Fitting a nanobody to a Bacillales rRNA methyltransferase

A surface that mixes hydrophobic side chains with acids and amides poses a chemical problem: a binder has to cover the greasy parts without stripping water from polar groups that it cannot pair with. This site on an rRNA methyltransferase from Bacillales is such a surface, built mostly from helices and loops. Here a series of nanobody variants is ranked against it. Nothing is measured: the structures are computed, and the effect of each substitution is inferred from how the predicted interface is rated.

Target sequence: MWIKGNGRLISITDESRVKFRTNISKSILDQLNKLAIENNTHVNYLIESGLVAVLSEGFISYNKELRPKDRVQYKTTYDKDLLENVKQFAKQHGLFINDVIEYSVKHINLENIKNSAYRNRVE

Starting nanobody: QLQLVESGGGLVQAGGSMRLSCAASRNIGVLRIGWHRQAPGKQRELVAKIGFIVPKYADSVKGRFTISRDNTKNTVYLQMNSLKVEDTAVYYCAAFDFLSGEEYWGQGTQVTVSS

This is the structural model for those sequences.
């Protein structure tokens, strides 16, 4: 079913988001939680902002020797197509998905980011 | 804030080829862009889409259609080869902004495949 309107013309089946579990540095997650509160948004939207920026550039300079030692389980939802592209990007660069996620945090762009009001309208 | 303009449609003989273009009014680097089509009396269906790396195709067009993007021209292309009468439809360009969650549509271009 299609819902007409101001940018809500999308499938109501919510086939665009998937749950994904991985291990992310606790220090990074704490930083993201603080940032989410400060910007009235959610951690997964922040992560997606960083991922879009990294994928759009098509470049990652990752040092595997500096992988964090404090990774903990983290599960949230992601855009299905975005996550598939992240998986392919990680594979192309010989990295784990969580390597790409953690790298992307320094590339988060807070302009026009989805917020709590957006989430309530569409999710 | 984002306008999509399709071009390249028209009349073509079965077995022929045609290329559709979708020009965007701004940078497409953060968008997933694709093509949908709607034949008379049928539901609109996804034909092809491309995010950053991974293209996706409907089963009915795999091996015949190729989607590609040129970020320097803010344009996405649909190369359609080995066209069949059942490919006759209005083809719509659509874009999804991963950051904002907004969806945008062009006005469509007619593709008619004659036997």
């Amino acid at each position: 079913m299609w819902i007409k309107g101001n940018g809500r013309l999308i499938s109501i089946t919510d086939e665009s988001r998937v749950k994904f579990r991985t291990n992310i540095s606790k220090s990074i997650l704490d930083q993201l939680n603080k940032l989410a509160i400060e910007n009235n948004t959610h951690v997964n939207y922040l992560i997606e902002s960083g991922l879009v920026a990294v994928l759009s550039e098509g470049f990652i300079s990752y040092n595997k020797e500096l992988r964090p030692k404090d990774r903990v389980q983290y599960k949230t939802t992601y855009d299905k197509d975005l996550l598939e592209n992240v998986k392919q990007f990680a594979k192309q660069h010989g990295l784990f998905i969580n390597d790409v996620i953690e790298y992307s945090v320094k590339h988060i762009n807070l302009e026009n980011i989805k917020n709590s009001a957006y989430r309530n309208r569409v999710e | 804030q984002l306008q999509l303009v399709e071009s390249g449609g028209g009349l073509v003989q079965a077995g022929g080829s045609m290329r559709l273009s979708c020009a965007a009014s701004r940078n497409i680097g953060v968008l997933r862009i694709g093509w949908h089509r709607q034949a008379p009396g049928k539901q609109r269906e996804l034909v092809a889409k491309i995010g950053f790396i991974v293209p996706k195709y409907a089963d009915s067009v795999k091996g015949r259609f190729t989607i590609s993007r040129d970020n320097t021209k803010n344009t996405v292309y649909l190369q359609m080869n080995s066209l069949k009468v059942e490919d006759t439809a209005v083809y719509y360009c659509a874009a999804f902004d991963f950051l904002s969650g907004e969806e945008y549509w062009g006005q469509g271009t007619q593709v008619t495949v004659s036997s």

Numbering is sequential along each chain and follows no antibody scheme. Residues belong to the nanobody unless identified as the target's. At the start, CDR1 lies against target Val52, Ser56 and Asp81, the CDR2 backbone hydrogen-bonds to target Asn85, and CDR3 rests on target Ser49, Val52, Asp79 and Leu82. Each step modifies the best design so far, called the baseline, and is compared with it.

The first step makes Gly29→Ser and Val30→Thr in CDR1. The backbone of Gly29 hydrogen-bonds to target Ser56, and Val30 rests on target Val52. The pair comes out ahead in the prediction and becomes the baseline. Thr30 keeps the valine's contact, Ser29 only grazes target Ser56, and His36 now meets target Ile12. Threonine may suit this spot by adding polarity to a valine-like shape, though neither substitution can be credited alone.

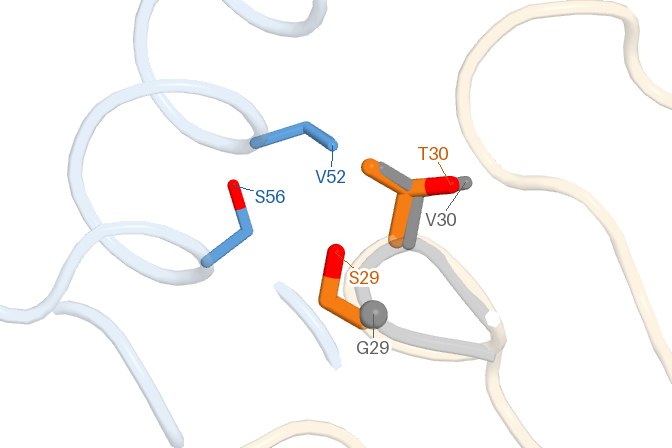
Val30→Thr and Gly29→Ser beside target Val52 and Ser56, with old side chains gray, new ones orange and target residues blue. In every panel, a dashed line is a polar contact in that particular model; some don't hold up in repeat predictions, and the text doesn't count them.

In CDR2, Lys56→Thr replaces a lysine that forms a salt bridge with target Glu84. The substitution is predicted to be neutral, so the baseline stands. Thr56 has no lasting contact, and His36 and Trp105 leave target Ile12. The salt bridge seems to contribute little, as is common for charge pairs exposed to water.

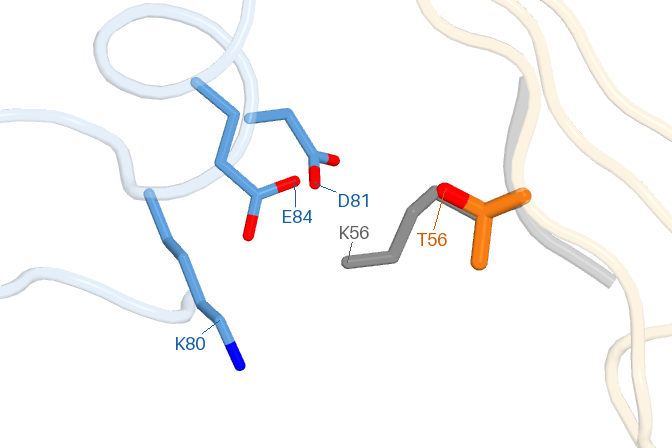
Lys56→Thr with target Lys80, Asp81 and Glu84.

Val54→Phe in CDR2 comes with Ala94→Val in CDR3. Val54 lies against target Asn85 and Gln88 and hydrogen-bonds to the former through its backbone, while Ala94 brushes target Ile12. This variant is expected to be a much weaker binder and is dropped. Phe54 reaches the same neighbors, but the nanobody shifts, residues 52 to 54 lose their backbone bonds to target Asn85, and Val94 finds no steady partner. The larger ring may pry CDR2 away, although Val94 could share the blame.

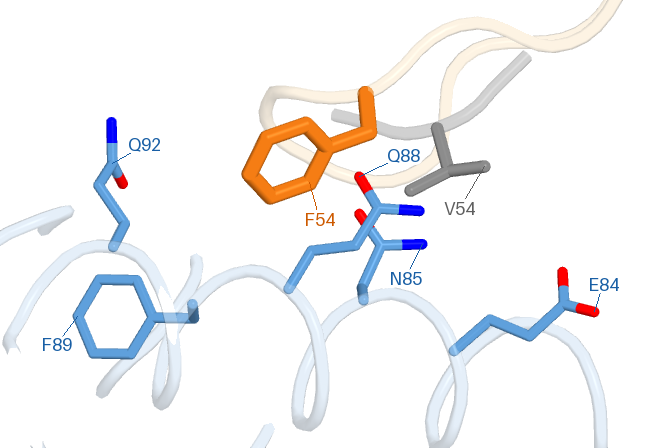
Val54→Phe among target Glu84, Asn85, Gln88, Phe89 and Gln92.

The next step combines Ser29→Trp in CDR1 with Gly101→Tyr in CDR3. Ser29 lightly touches target Ser56, as Gly101 does target Lys114 and Tyr118. The pair falls far behind in the prediction and is discarded. The nanobody can no longer be placed reliably, so there are no new contacts to read. One or both positions may lack room for an aromatic ring.

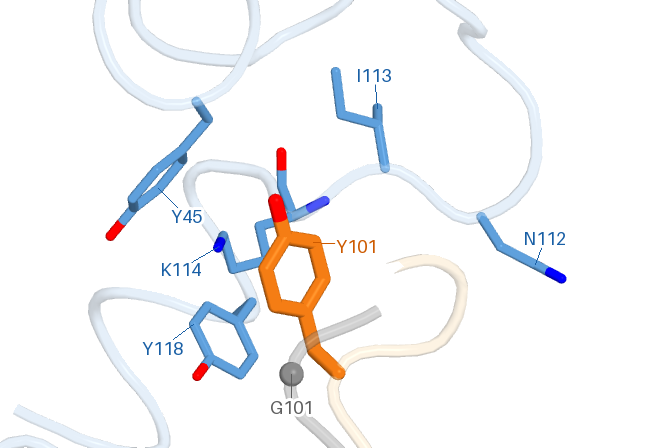
Gly101→Tyr, with the variant laid onto the earlier design's pose, near target Tyr45, Asn112, Ile113, Lys114 and Tyr118.

Val54→Thr exchanges a methyl for a hydroxyl on the CDR2 valine that sits against target Asn85 and Gln88. It is predicted to be deleterious, and valine stays. Thr54 only skims those residues, and the backbone bonds from positions 52 and 54 to target Asn85 disappear. New salt bridges, from Lys49 to target Glu15 and Lys56 to target Asp81, do not compensate. Since the shape hardly changes, the position probably favors a nonpolar side chain.

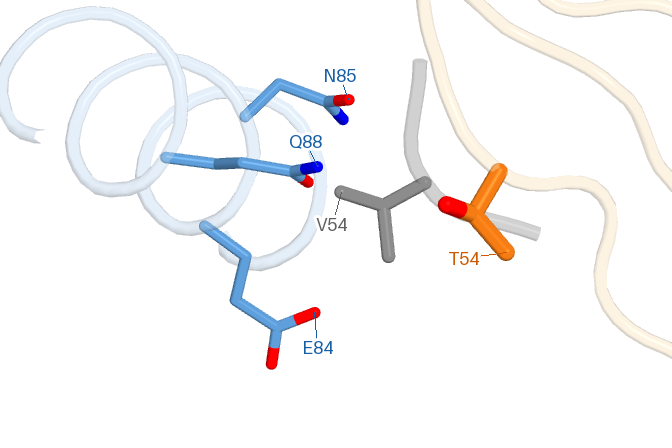
Val54→Thr beside target Glu84, Asn85 and Gln88.

Ser100→Thr and Glu103→Asn both alter CDR3, where Ser100 grazes target Asn112, Lys114 and Tyr118 and Glu103 leans on target Ile12. Together they are predicted to be beneficial, and both enter the baseline. Thr100 keeps the same light contacts, Asn103 just reaches target Thr13, and His36 and Trp105 part from target Ile12. These contacts do not explain the gain, though removing a negative charge near an acidic surface may help.

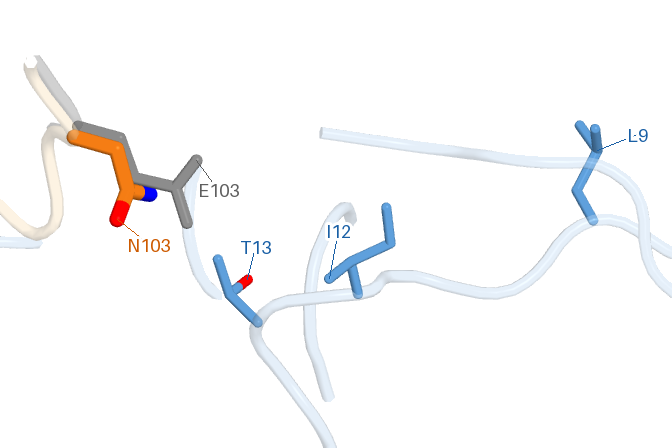
Glu103→Asn with target Leu9, Ile12 and Thr13.

Gly51→Gln adds a side chain at a CDR2 position in faint contact with target Asn85. The result is expected to be a weaker binder and is set aside. Gln51 brushes target Val52, the nanobody moves, and Phe52 loses its backbone bond to target Asn85, even as CDR3 gains contacts with target Glu15, Glu48 and Lys114. Glycine may allow a loop shape that glutamine disfavors.

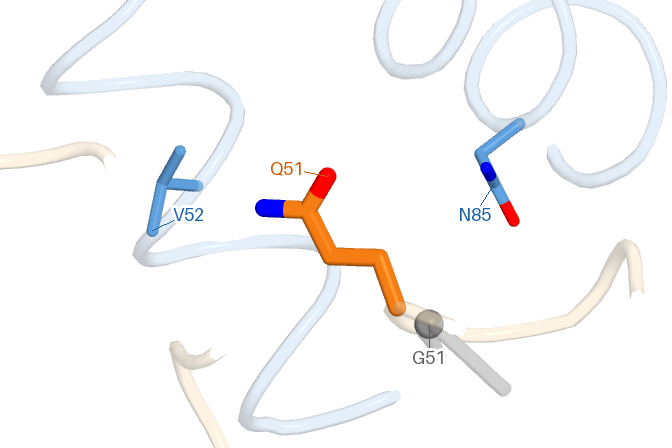
Gly51→Gln near target Val52 and Asn85.

Lys49→Leu and Phe52→Val follow, both in CDR2. Lys49 forms a salt bridge with target Asp81, and Phe52 spreads over target Val52, Leu55, Ser56, Leu82 and Asn85. The combination is predicted to be strongly deleterious and is not kept. No dependable binding geometry emerges. Valine may be too short to cover the hydrophobic patch, and leucine may sit poorly beside an acid.

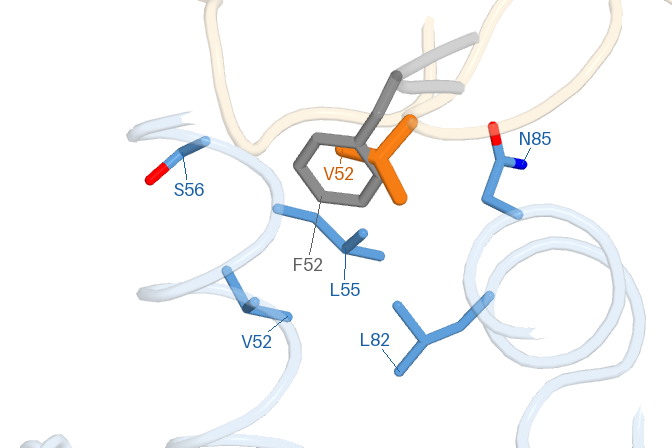
Phe52→Val, with the variant laid onto the earlier design's pose, among target Val52, Leu55, Ser56, Leu82 and Asn85.

Phe52→Leu changes the same ring, now alongside Thr100→Ala, which trims the CDR3 residue skimming target Asn112, Lys114 and Tyr118. The variant comes out far behind in the prediction, leaving the baseline unchanged. In a shifted pose, Leu52 holds only target Val52 and Leu55 and lacks the backbone bond to target Asn85, while Ala100 bonds backbone to backbone with target Asn112. A poorer seating of CDR2 is plausible, but the two effects cannot be separated.

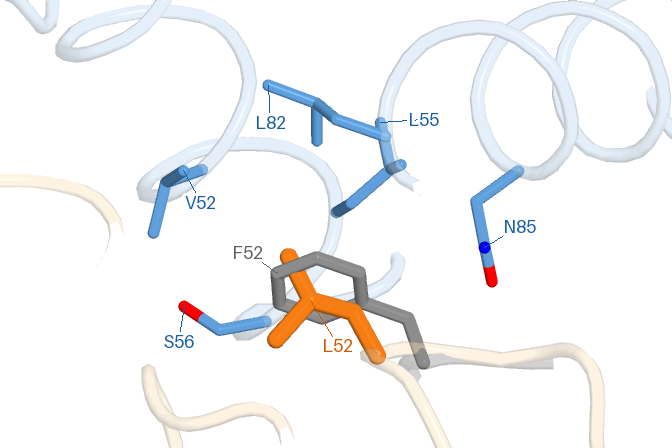
Phe52→Leu with target Val52, Leu55, Ser56, Leu82 and Asn85.

Lys49→Ser, made alone, replaces the CDR2 lysine paired with target Asp81. It comes out level in the prediction, and the baseline keeps lysine. Ser49 makes no stable contact, while hydrogen bonds appear from the Ser29 backbone to target Ser56 and from Asn103 to target Thr13. Either this salt bridge is worth little or the new bonds offset its loss.

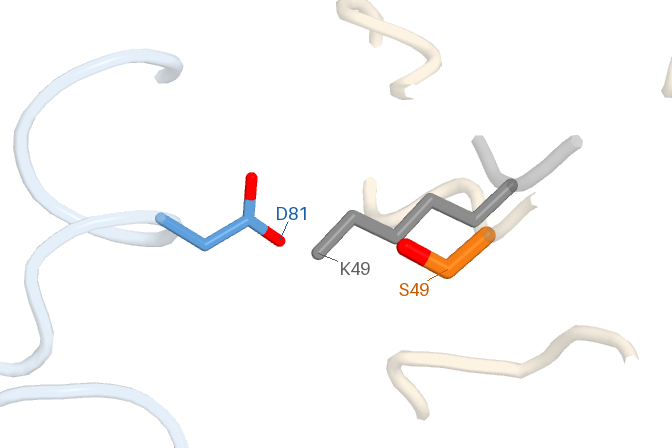
Lys49→Ser beside target Asp81.

Ile53→Gly removes a CDR2 side chain that lies across target Gln88, Phe89 and Gln92. The expected result is a weaker binder, so isoleucine remains. Gly53 retains its backbone bond to target Asn85, but the side-chain packing is gone, and Phe52 and Val54 lose their own bonds to that residue. Isoleucine probably both buries nonpolar surface and steadies the loop.

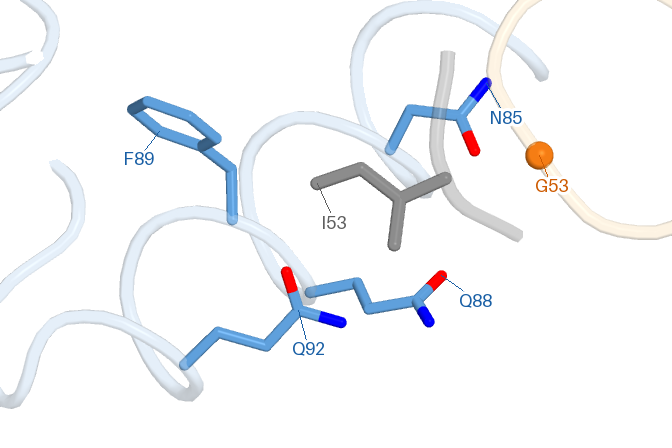
Ile53→Gly with target Asn85, Gln88, Phe89 and Gln92.

In CDR3, Phe98→Thr replaces a residue that contacts target Val52, Asp79 and Leu82 and hydrogen-bonds through its backbone to target Lys114. The prediction puts it far behind, and it is dropped. Thr98 keeps only target Asp79, the nanobody shifts, and Leu99 also loses a backbone bond to target Lys114. A small polar side chain apparently cannot span the hydrophobic residues that the ring covers.

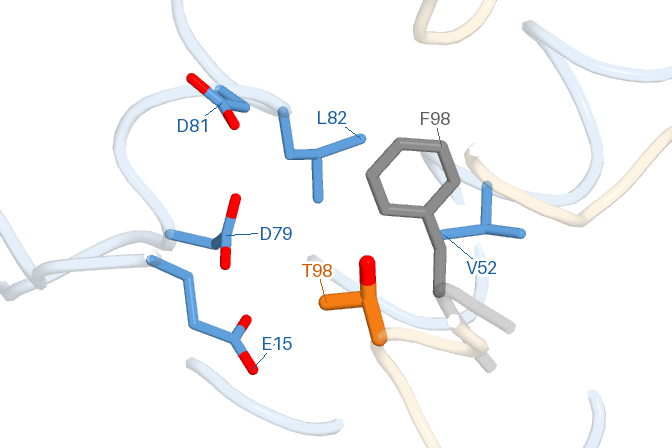
Phe98→Thr among target Glu15, Val52, Asp79, Asp81 and Leu82.

Pro55→Ala changes a CDR2 residue with no persistent target contact. The substitution is predicted to be beneficial and is carried forward. Ala55 has no steady partner either, and the backbone bond between Leu99 and target Lys114 is lost, so the contacts offer no explanation. Releasing proline's backbone constraint may let the neighboring residues settle more comfortably.

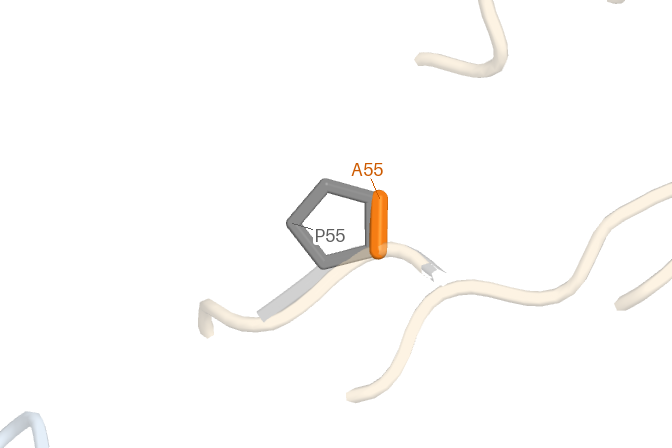
Pro55→Ala, with no target residue close enough to be drawn.

Also in CDR2, Phe52→Met is paired with Lys56→Tyr. Phe52 covers the patch around target Val52, Leu55 and Leu82, and Lys56 pairs with target Glu84. This design is expected to be a stronger binder and becomes the baseline. Met52 touches target Val52 and Leu55 and preserves the backbone bond to target Asn85. Tyr56 has no lasting contact, and Trp105 returns to target Ile12. Flexible, unbranched methionine may fit where leucine and valine do not, but the gain could also come from Tyr56.

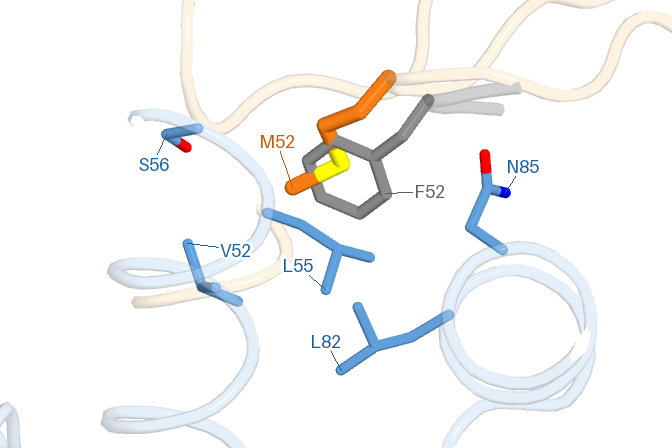
Phe52→Met with target Val52, Leu55, Ser56, Leu82 and Asn85.

Arg32→Lys in CDR1 accompanies Phe98→Tyr in CDR3. Arg32 forms a salt bridge with target Asp81 and hydrogen-bonds to the backbone of target Asp14, while Phe98 sits against target Val52, Asp79, Asp81 and Leu82. The pair is predicted to be strongly deleterious and is rejected. Lys32 bridges target Asp79 and Asp81 but releases target Asp14, and Tyr98 loses target Asp81 and the backbone bond to target Lys114. Lysine may not reproduce arginine's hydrogen-bond geometry, and the tyrosine hydroxyl may be costly to bury.

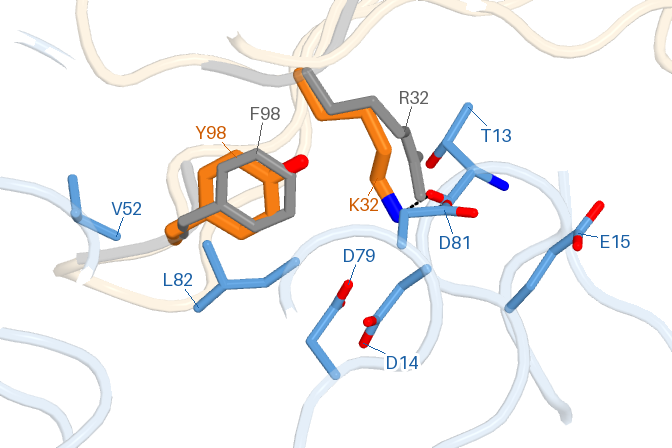
Phe98→Tyr and Arg32→Lys among target Thr13, Asp14, Glu15, Val52, Asp79, Asp81 and Leu82.

Another step joins the same Phe98→Tyr to Thr100→Asn, at a threonine that now rests on target Asn112. It lands far behind in the prediction, and the baseline holds. Tyr98 keeps most of the ring's contacts and the bond to target Lys114, Asn100 stays on target Asn112, and Ser29 loses its bond to target Ser56. Such modest changes hardly explain the drop. Tyr98, shared with the previous step, is the likelier cause, though it is not tested alone.

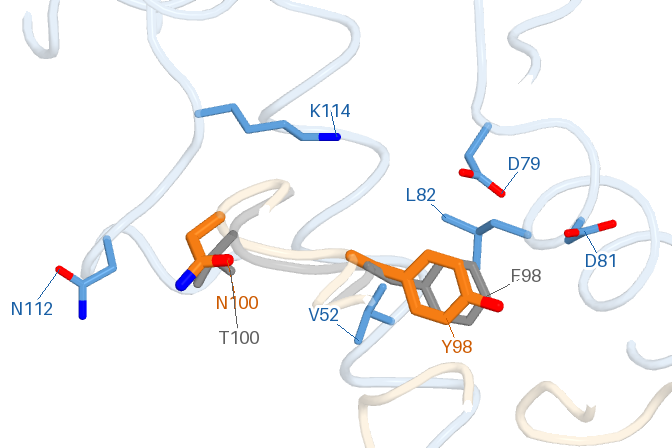
Phe98→Tyr and Thr100→Asn with target Val52, Asp79, Asp81, Leu82, Asn112 and Lys114.

Val54→Gln in CDR2 and Leu99→Val in CDR3 come next. Val54 adjoins target Asn85 and Gln88, and Leu99 contacts target Ser49. A much weaker binder is expected, and neither substitution is retained. The modelled complex is too uncertain to show contacts. A longer polar residue at position 54 would conflict with its apparent preference for a compact nonpolar one, but shortening Leu99 may matter too.

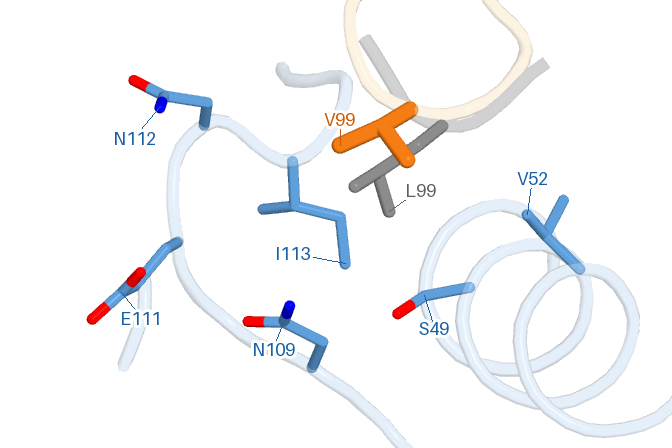
Leu99→Val, with the variant laid onto the earlier design's pose, near target Ser49, Val52, Asn109, Glu111, Asn112 and Ile113.

Lys49→Leu in CDR2 is then combined with Gly101→Tyr in CDR3. Here Lys49 forms salt bridges with target Asp14 and Asp81, and Gly101 brushes target Lys114 and Tyr118. Predicted to be strongly deleterious, the pair is discarded. It yields no trustworthy pose. Both substitutions appear in earlier variants that fare similarly, so either may be responsible. Because serine is tolerated at position 49, loss of the charge alone seems an unlikely cause.

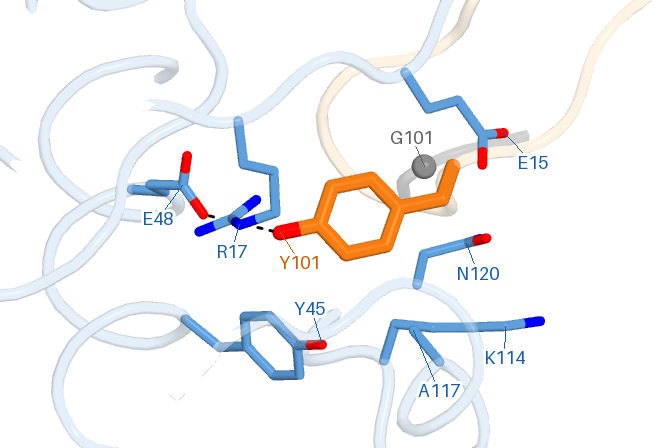
Gly101→Tyr with target Glu15, Arg17, Tyr45, Glu48, Lys114, Ala117 and Asn120.

Ile53→Asn and Thr100→Leu change the CDR2 residue lying on target Gln88 and Phe89 and the CDR3 residue against target Asn112. The variant comes out far behind in the prediction and is not adopted. Its placement on the target is unresolved. Asparagine probably makes a poor partner for target Phe89, in keeping with the cost of glycine at position 53, although Leu100 may contribute.

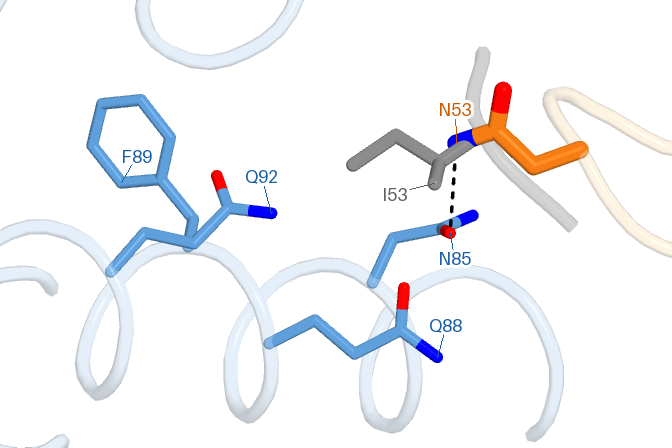
Ile53→Asn near target Asn85, Gln88, Phe89 and Gln92.

The best design overall carries Gly29→Ser, Val30→Thr, Phe52→Met, Pro55→Ala, Lys56→Tyr, Ser100→Thr and Glu103→Asn. It comes out far ahead of the start in the prediction, with a confidently modelled interface.

Final nanobody: QLQLVESGGGLVQAGGSMRLSCAASRNISTLRIGWHRQAPGKQRELVAKIGMIVAYYADSVKGRFTISRDNTKNTVYLQMNSLKVEDTAVYYCAAFDFLTGENYWGQGTQVTVSS

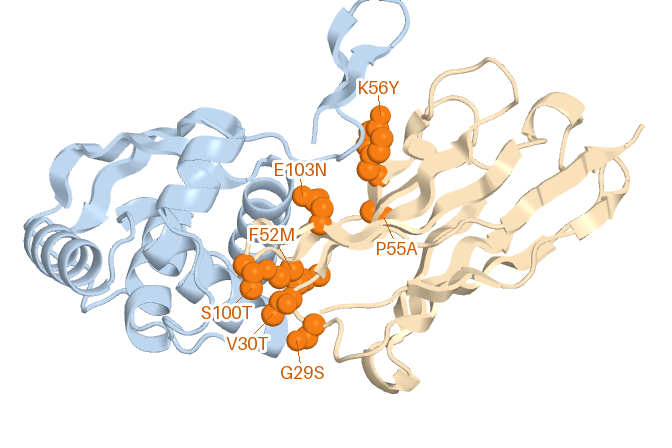
The whole final complex, with the target pale blue, the nanobody pale orange and side chains that differ from the start as orange spheres.

Against this target, the predictions favor a CDR2 whose backbone at positions 52 to 54 hydrogen-bonds to target Asn85, supported by nonpolar side chains. That means methionine or phenylalanine at 52 over target Val52 and Leu55, isoleucine at 53 against target Phe89, and compact valine at 54, flanked by glycine at 51 and alanine at 55. They also favor phenylalanine at 98 across target Val52 and Leu82, and the best design keeps Arg32 between target Asp14 and Asp81. The salt bridges from positions 49 and 56 each appear dispensable.

The predictions argue against glutamine at 51, glycine at 53 and threonine at 54 or 98. Less directly, because the evidence comes from paired substitutions, they disfavor leucine at 49, leucine or valine at 52, asparagine at 53, larger residues at 54, and tyrosine at 98 or 101. Above all, they favor keeping the hydrophobic packing and the CDR2 backbone bonds intact, even when a substitution offers extra contacts elsewhere.